# Shaping a minibinder for an abasic site processing protein

The target is an abasic site processing protein from Alphaproteobacteria, possibly a single domain of it.

Target sequence: MCGRFTLYDLSKFNININYEFKPNFNISPGSSILILNENKLPIIINWGITANWSEKVKIFNSRSETLMVKKSFNNTKRCIFLANGYYEWKRIGQNKIPFYHFLSDEIMFFAGIYNDDGACIVTRESYSKINRIHSRQPVLLNYDNFNTWFDKTHDFECQFSIEMNIYEVSKSVNSVKNNSFKNIQKVKN

Starting binder, 64 residues: MLKKEDYDFYRENGFYYLTLKDGESFMFDDSDSSPDFIEDDGKKYNLQILEEDDKLILILEPKE

The predicted pose of the binder on its target:
């Protein structure tokens, strides 16, 4: 499940913001993040929505399969997370190996939900190359299906062919304190 | 009791992070007021966090 992503080159999204943008190669849950709200305007919000069953717990990913029926996600609006790429770990025995996932243009949109408290990434069952790494993936959007995601009356199961690039990166990405372009460098075999 | 292959659990930057296999992902403060349970798909799990020899030990027990 996606718990780390990058946003280091905002120029690729053709979006104007009124604050100083700082590149981040290791965005983690609980941090302030950039999303497009229901009006497709950029806003800053916390990554995580307070669970309806505990004020101490935040949920940072929501399964597309059940998000419409869970009470924690009542009164949420749909949004879009901006990313250049994301990390996911492959479990091999007792080892967890990090892999960087990105599209050739380094533009990623994650389907999301948010409320006044925070935002979640919407996830789905992974497929194709992504399934070789992990059983879950973010629901990926493109410019052609933004409006479909914002239309709550549609059963949105984004099933589109994705040319995903995936390679192993250093375990240094495991620590959120490591915020360097080196995090996305392919490790040698 | 859930086994280690049934979840991911770690502490980073003052927070605990927990993902149930094929479930949702949770985060909470590593303070004294950590939650007593988590819930996923209507199932409750009693939560206990222990630290032994600089290792985190998570105990998740279904309430039913």
């Amino acid at each position: 499940m996606c718990g780390r992503f990058t946003l280091y080159d905002l120029s690729k999204f053709n979006i104007n913001i009124n604050y100083e943008f700082k590149p981040n190669f290791n965005i983690s849950p609980g941090s302030s993040i950039l999303i497009l709200n229901e009006n497709k305007l950029p806003i800053i919000i916390n990554w995580g929505i307070t669970a309806n069953w505990s004020e101490k717990v935040k949920i940072f990913n929501s399964r597309s399969e059940t998000l419409m029926v869970k009470k924690s996600f009542n009164n949420t609006k749909r949004c879009i997370f901006l990313a250049n790429g994301y990390y996911e770990w492959k479990r091999i025995g007792q080892n967890k190996i990090p892999f960087y996932h990105f599209l050739s243009d380094e533009i990623m949109f994650f389907a999301g939900i948010y409320n006044d408290d925070g935002a979640c990434i919407v996830t789905r069952e992974s497929y194709s190359k992504i399934n070789r790494i992990h059983s879950r993936q973010p629901v990926l959007l493109n410019y052609d299906n933004f409006n479909t995601w914002f239309d709550k009356t549609h059963d949105f199961e984004c099933q589109f062919s994705i040319e995903m690039n995936i390679y192993e990166v250093s375990k240094s990405v495991n620590s959120v304190k490591n915020n360097s372009f080196k995090n996305i460098q392919k490790v040698k075999n | 009791m859930l086994k280690k292959e049934d979840y991911d659990f770690y502490r980073e930057n003052g927070f605990y992070y927990l993902t149930l296999k094929d479930g949702e992902s949770f985060m909470f403060d590593d303070s004294d007021s950590s939650p007593d349970f988590i819930e996923d798909d209507g199932k409750k799990y009693n939560l206990q966090i222990l630290e032994e020899d600089d290792k985190l030990i998570l105990i998740l027990e279904p309430k039913e």

The site centers on the target's W53 to R63 segment, where the binder's third strand pairs with the backbone of K58 and F60. Around it lie the target's M1, P29, K70 and V176. Every structure and binding effect here comes from computation, not measurement.

Each mutant is made from the best design so far and compared with it, and swaps always name binder residues.

## The central strand and its surroundings

Does F26D reduce the binder's affinity for the target?

Result: Yes, predicted affinity falls sharply. The binder's F26, on strand 3, rests against the target's W53, V57 and I59, and with aspartate there, no reliable bound arrangement emerges. A small, charged side chain probably cannot replace a ring in this greasy patch.

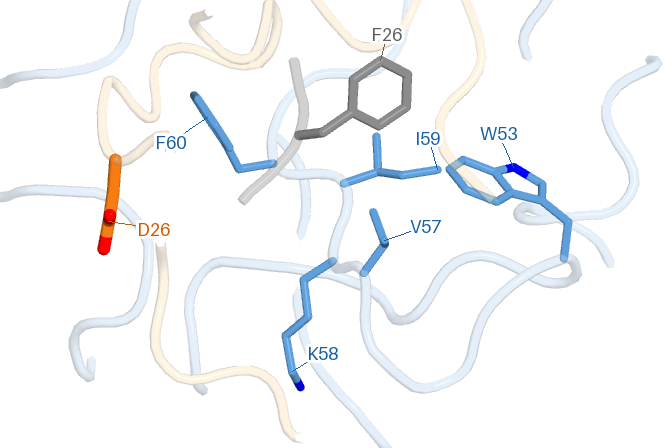
F26D is overlaid on the earlier pose, with the old side chain gray, the new one orange, and target residues including W53, V57 and I59 blue. These views use one predicted model apiece and draw its polar contacts as dashes; a bond that most other predictions lack is treated as absent in the text.

True or false: compared with the best design so far, E12D changes binding very little.

Result: True, by prediction. On strand 1, the shorter acid keeps its packing and backbone hydrogen bond with the target's V176, and trades contact with target S175 for a salt bridge to target R4. The exchange seems even, and the binder retains E12.

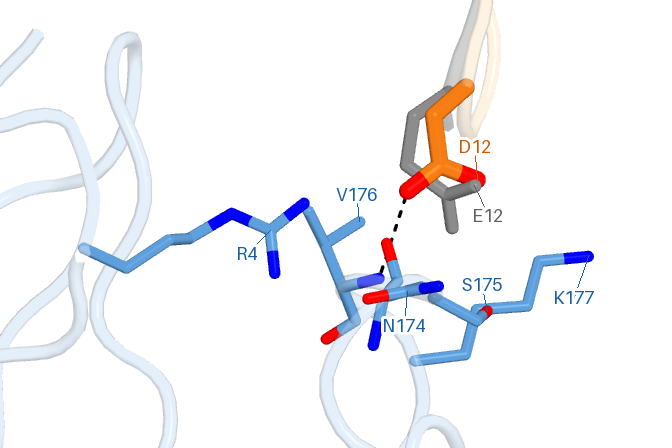
E12D is shown with the target's R4, S175 and V176.

True or false: with D41L, the binder no longer binds as well as the best design so far.

Result: True, it is predicted to bind far less well. The binder's loop residue D41 only grazes the target's T66 and K70, yet the mutant cannot be placed with confidence. Such light contacts do not explain the loss, though a negative charge near that lysine may matter.

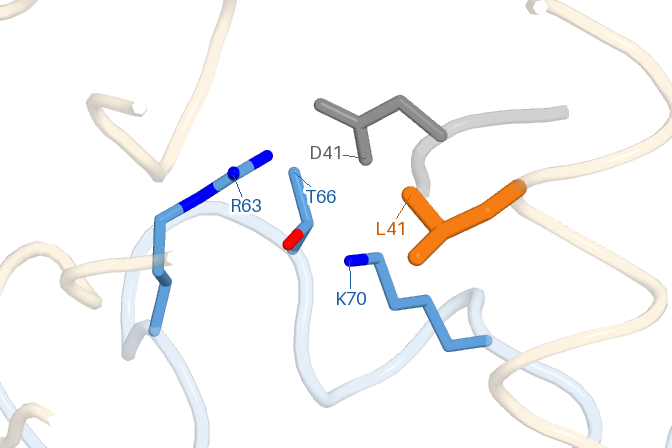
D41L is overlaid on the earlier pose near the target's R63, T66 and K70.

How should E39L rank against the best design so far?

Result: Level with it in predicted binding. This strand 4 position loses its contact with the target's W53, while the binder's F37 gains one with target V57, among other shifts. The glutamate appears dispensable, but the swap is not adopted.

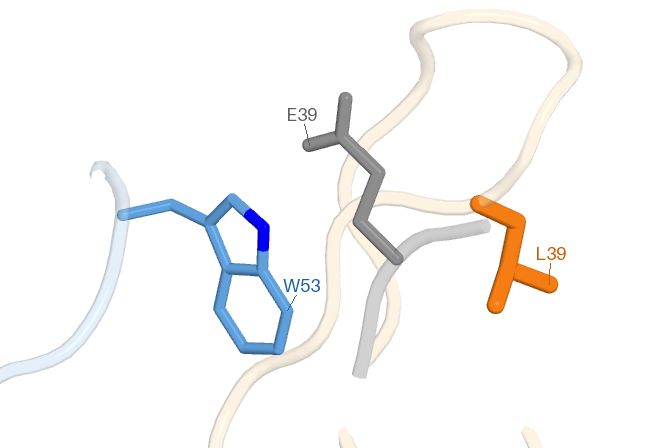
E39L is shown with the target's W53.

What is your call on Y17V: keep, cut, or indifferent?

Result: Cut; modelled binding worsens. On strand 2, the binder's Y17 lies against the target's P29 and F60 and hydrogen-bonds to the proline's backbone. Valine touches only F60, which suggests it is too short for this position.

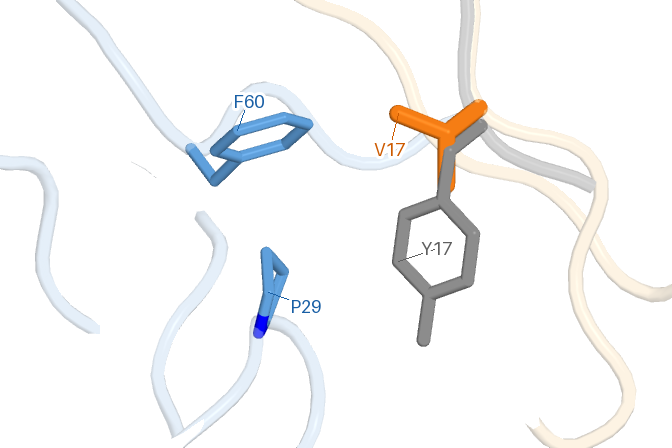
Y17V is shown with the target's P29 and F60.

Does F28D reduce affinity for the target?

Result: Yes, the computed drop is large. The binder's F28, on strand 3, leans on the target's V57, and the mutant finds no dependable binding position. Charge beside a hydrophobic surface may be costly, or aspartate, a poor strand former, may unsettle the pairing strand.

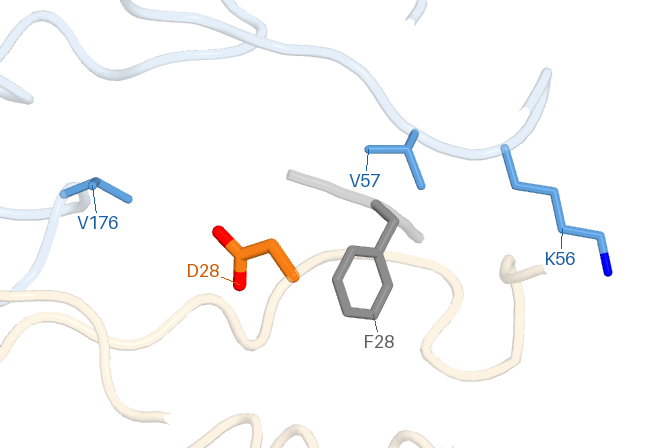
F28D is overlaid on the earlier pose near the target's K56, V57 and V176.

True or false: S25G makes very little difference to binding.

Result: False; predicted binding improves. The binder's S25, on strand 3, presses against the target's F60 and N61 and hydrogen-bonds to both. Glycine gives up the packing but bonds to both through its backbone, so the side chain may have been crowding a tight spot. The binder's F28 also leaves target V57, suggesting that this contact is not essential. S25G is carried forward.

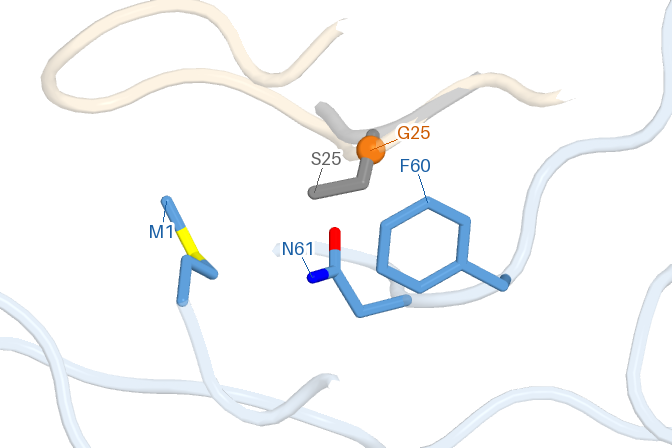
S25G is shown with the target's M1, F60 and N61.

## The V176 loop and the surface around F60 of the target

True or false: with E12D added to S25G, the binder no longer binds as well.

Result: False; it is expected to bind just as well. Aspartate, like glutamate, touches the target's S175 and V176 and hydrogen-bonds to the valine's backbone. Either acid seems to serve, and the binder keeps E12.

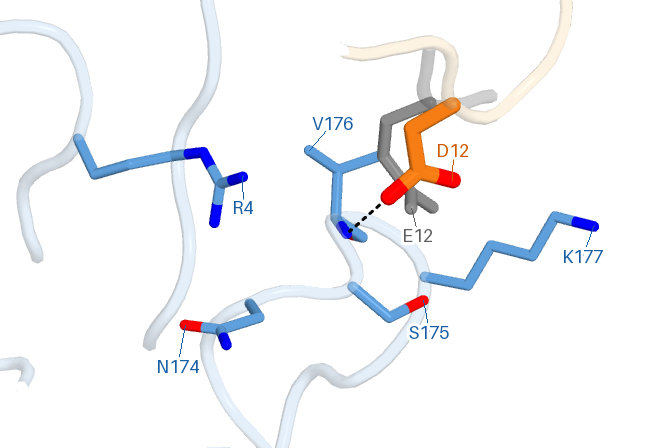
E12D is shown near the target's R4 and its N174 to K177 stretch.

Where should E24W+G25F+F37V rank against the best design so far?

Result: Far below it, by prediction. Beforehand, binder E24 forms a salt bridge with target K70, binder G25 bonds to target F60 and N61, and binder F37 touches target W53. Afterwards, no trustworthy complex emerges. Bulky rings may obstruct strand pairing, and valine may cover the tryptophan poorly, but no single swap can be blamed.

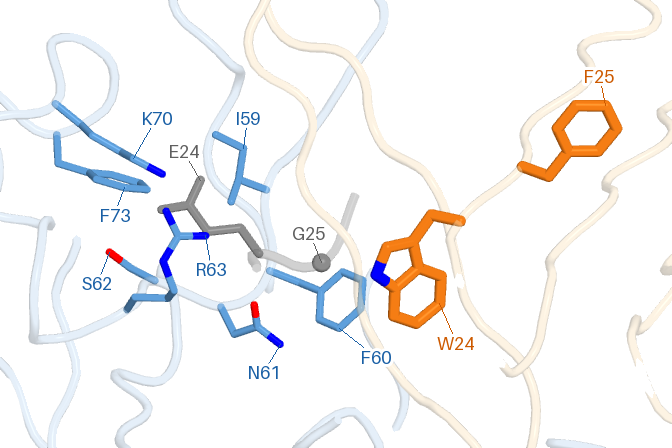
E24W and G25F are overlaid on the earlier pose near the target's F60, N61, R63 and K70.

Keep, cut, or indifferent: what about Y17F+T19D+D40H?

Result: Indifferent; computed binding is flat. The binder's F17 lacks the hydroxyl that bonded to target P29, but its ring meets both P29 and F60. Binder D19 only brushes target M1, where threonine had packed, and binder H40, on strand 4, gives up salt bridges to target R63 and K70. New contacts from the binder's D22 and G23 may compensate. None of these swaps is retained.

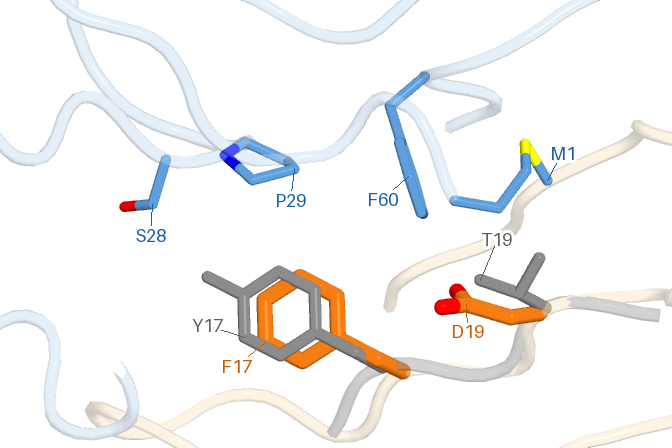
Y17F and T19D are shown with the target's M1, S28, P29 and F60.

Does M27L reduce the binder's affinity?

Result: No, it raises the predicted affinity. On strand 3, leucine preserves methionine's backbone pairing with the target's K58 and its packing against target P29, K58 and F60. Contact with target G30 passes to the binder's F15. The less flexible leucine may fit this surface at a smaller cost in lost motion. The best design so far becomes S25G+M27L.

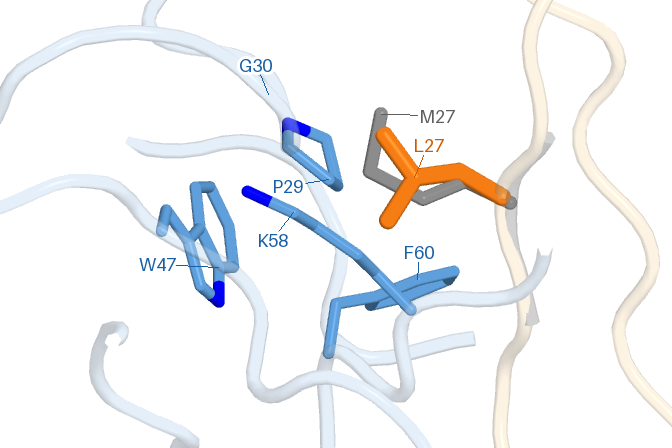
M27L is shown with the target's P29, G30, K58 and F60.

## The flanks at the target's K70, M1 and W53

True or false: compared with the best design so far, D41Y changes binding very little.

Result: False; modelled binding deteriorates greatly. In this design, the binder's D41 forms salt bridges with the target's R63 and K70, whereas tyrosine makes no lasting target contact. Since leucine also fares badly, aspartate probably contributes through its charge, its effect on the loop's shape, or both.

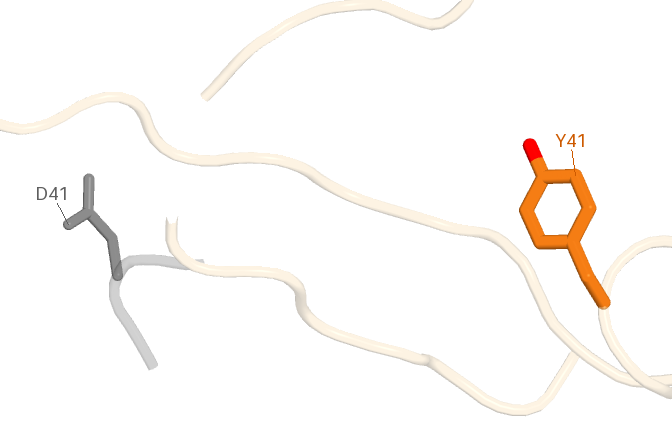
D41Y is shown with the old binder overlaid on the new pose and no target residue near enough to draw.

True or false: with T19V, the binder no longer holds the target as well.

Result: False; the prediction is that it binds equally well. Valine resembles threonine in shape and sits against the target's M1 as before, so the hydroxyl seems unimportant at this strand 2 position. The swap is set aside.

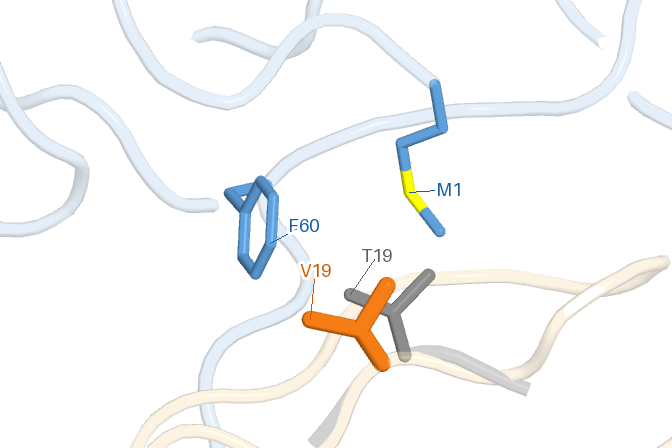
T19V is shown with the target's M1 and F60.

How should I38W rank against the best design so far?

Result: Below it in predicted binding. The binder's I38, on strand 4, touches the target's W53, and tryptophan reaches target V57 as well. The larger ring may nudge the binder out of place, since a hydrogen bond to target S135 and a salt bridge to target R63 disappear. T19V loses those harmlessly, however, so the contacts leave the cause unclear.

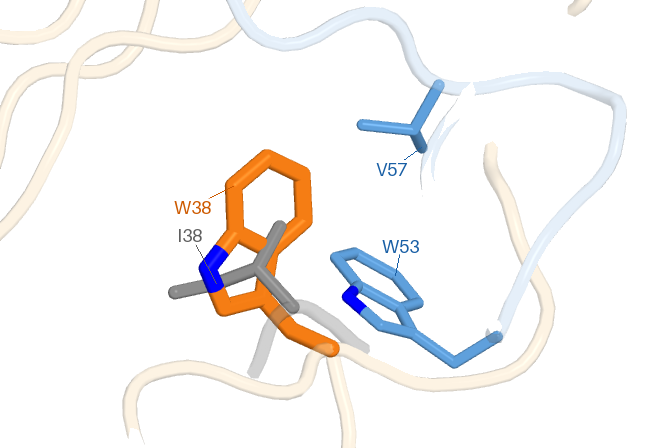
I38W is shown with the target's W53 and V57.

What is your call on T19E+D32I+F37Y: keep, cut, or indifferent?

Result: Keep; predicted binding improves. The binder's E19 replaces packing against target M1 with a hydrogen bond to its backbone, and also lies against target F60. Binder Y37 keeps a ring on target W53 and adds a hydrogen bond to its backbone. Loop position 32 of the binder has no stable target contact before or after. The new bonds plausibly help, but the swaps share the credit and are carried forward together.

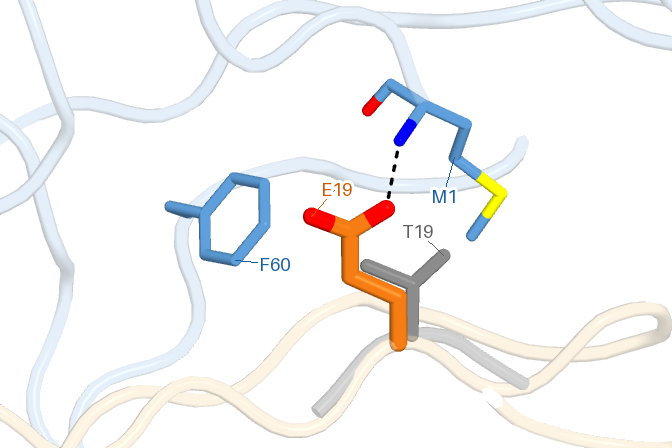
T19E is shown with the target's M1 and F60.

## The whole interface

The best design overall is S25G+M27L+T19E+D32I+F37Y. It is predicted to bind far better than the start, with a confidently modelled interface.

Final sequence: MLKKEDYDFYRENGFYYLELKDGEGFLFDDSISSPDYIEDDGKKYNLQILEEDDKLILILEPKE

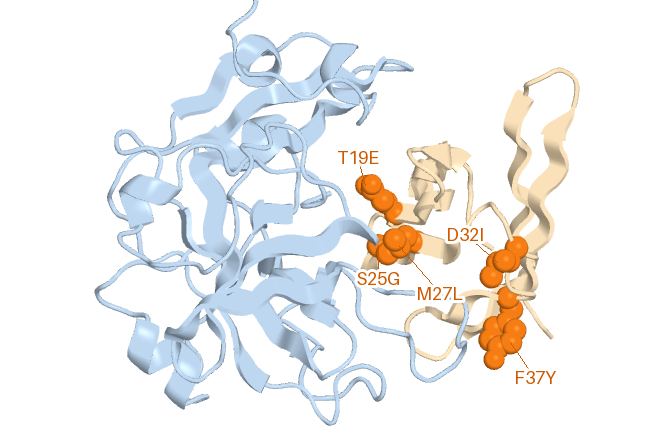
The final complex shows the target in pale blue and the binder in pale orange, with side chains changed from the start as orange spheres.

The predictions favor a binder whose third strand pairs with the target's K58 and F60, with glycine at binder position 25, phenylalanine at 26 and leucine at 27. Around that strand, they favor a ring at 17 reaching target P29, and a ring at 37 with isoleucine at 38 against target W53. The binder's E19 and Y37 add hydrogen bonds to the target's backbone, though they are supported only in combination with I32. Either acid suits binder position 12, and 39 tolerates leucine.

On the binder, the predictions argue against aspartate at 26 or 28, valine at 17, tryptophan at 38, the E24W+G25F+F37V combination, and trading D41 for a hydrophobic or aromatic side chain.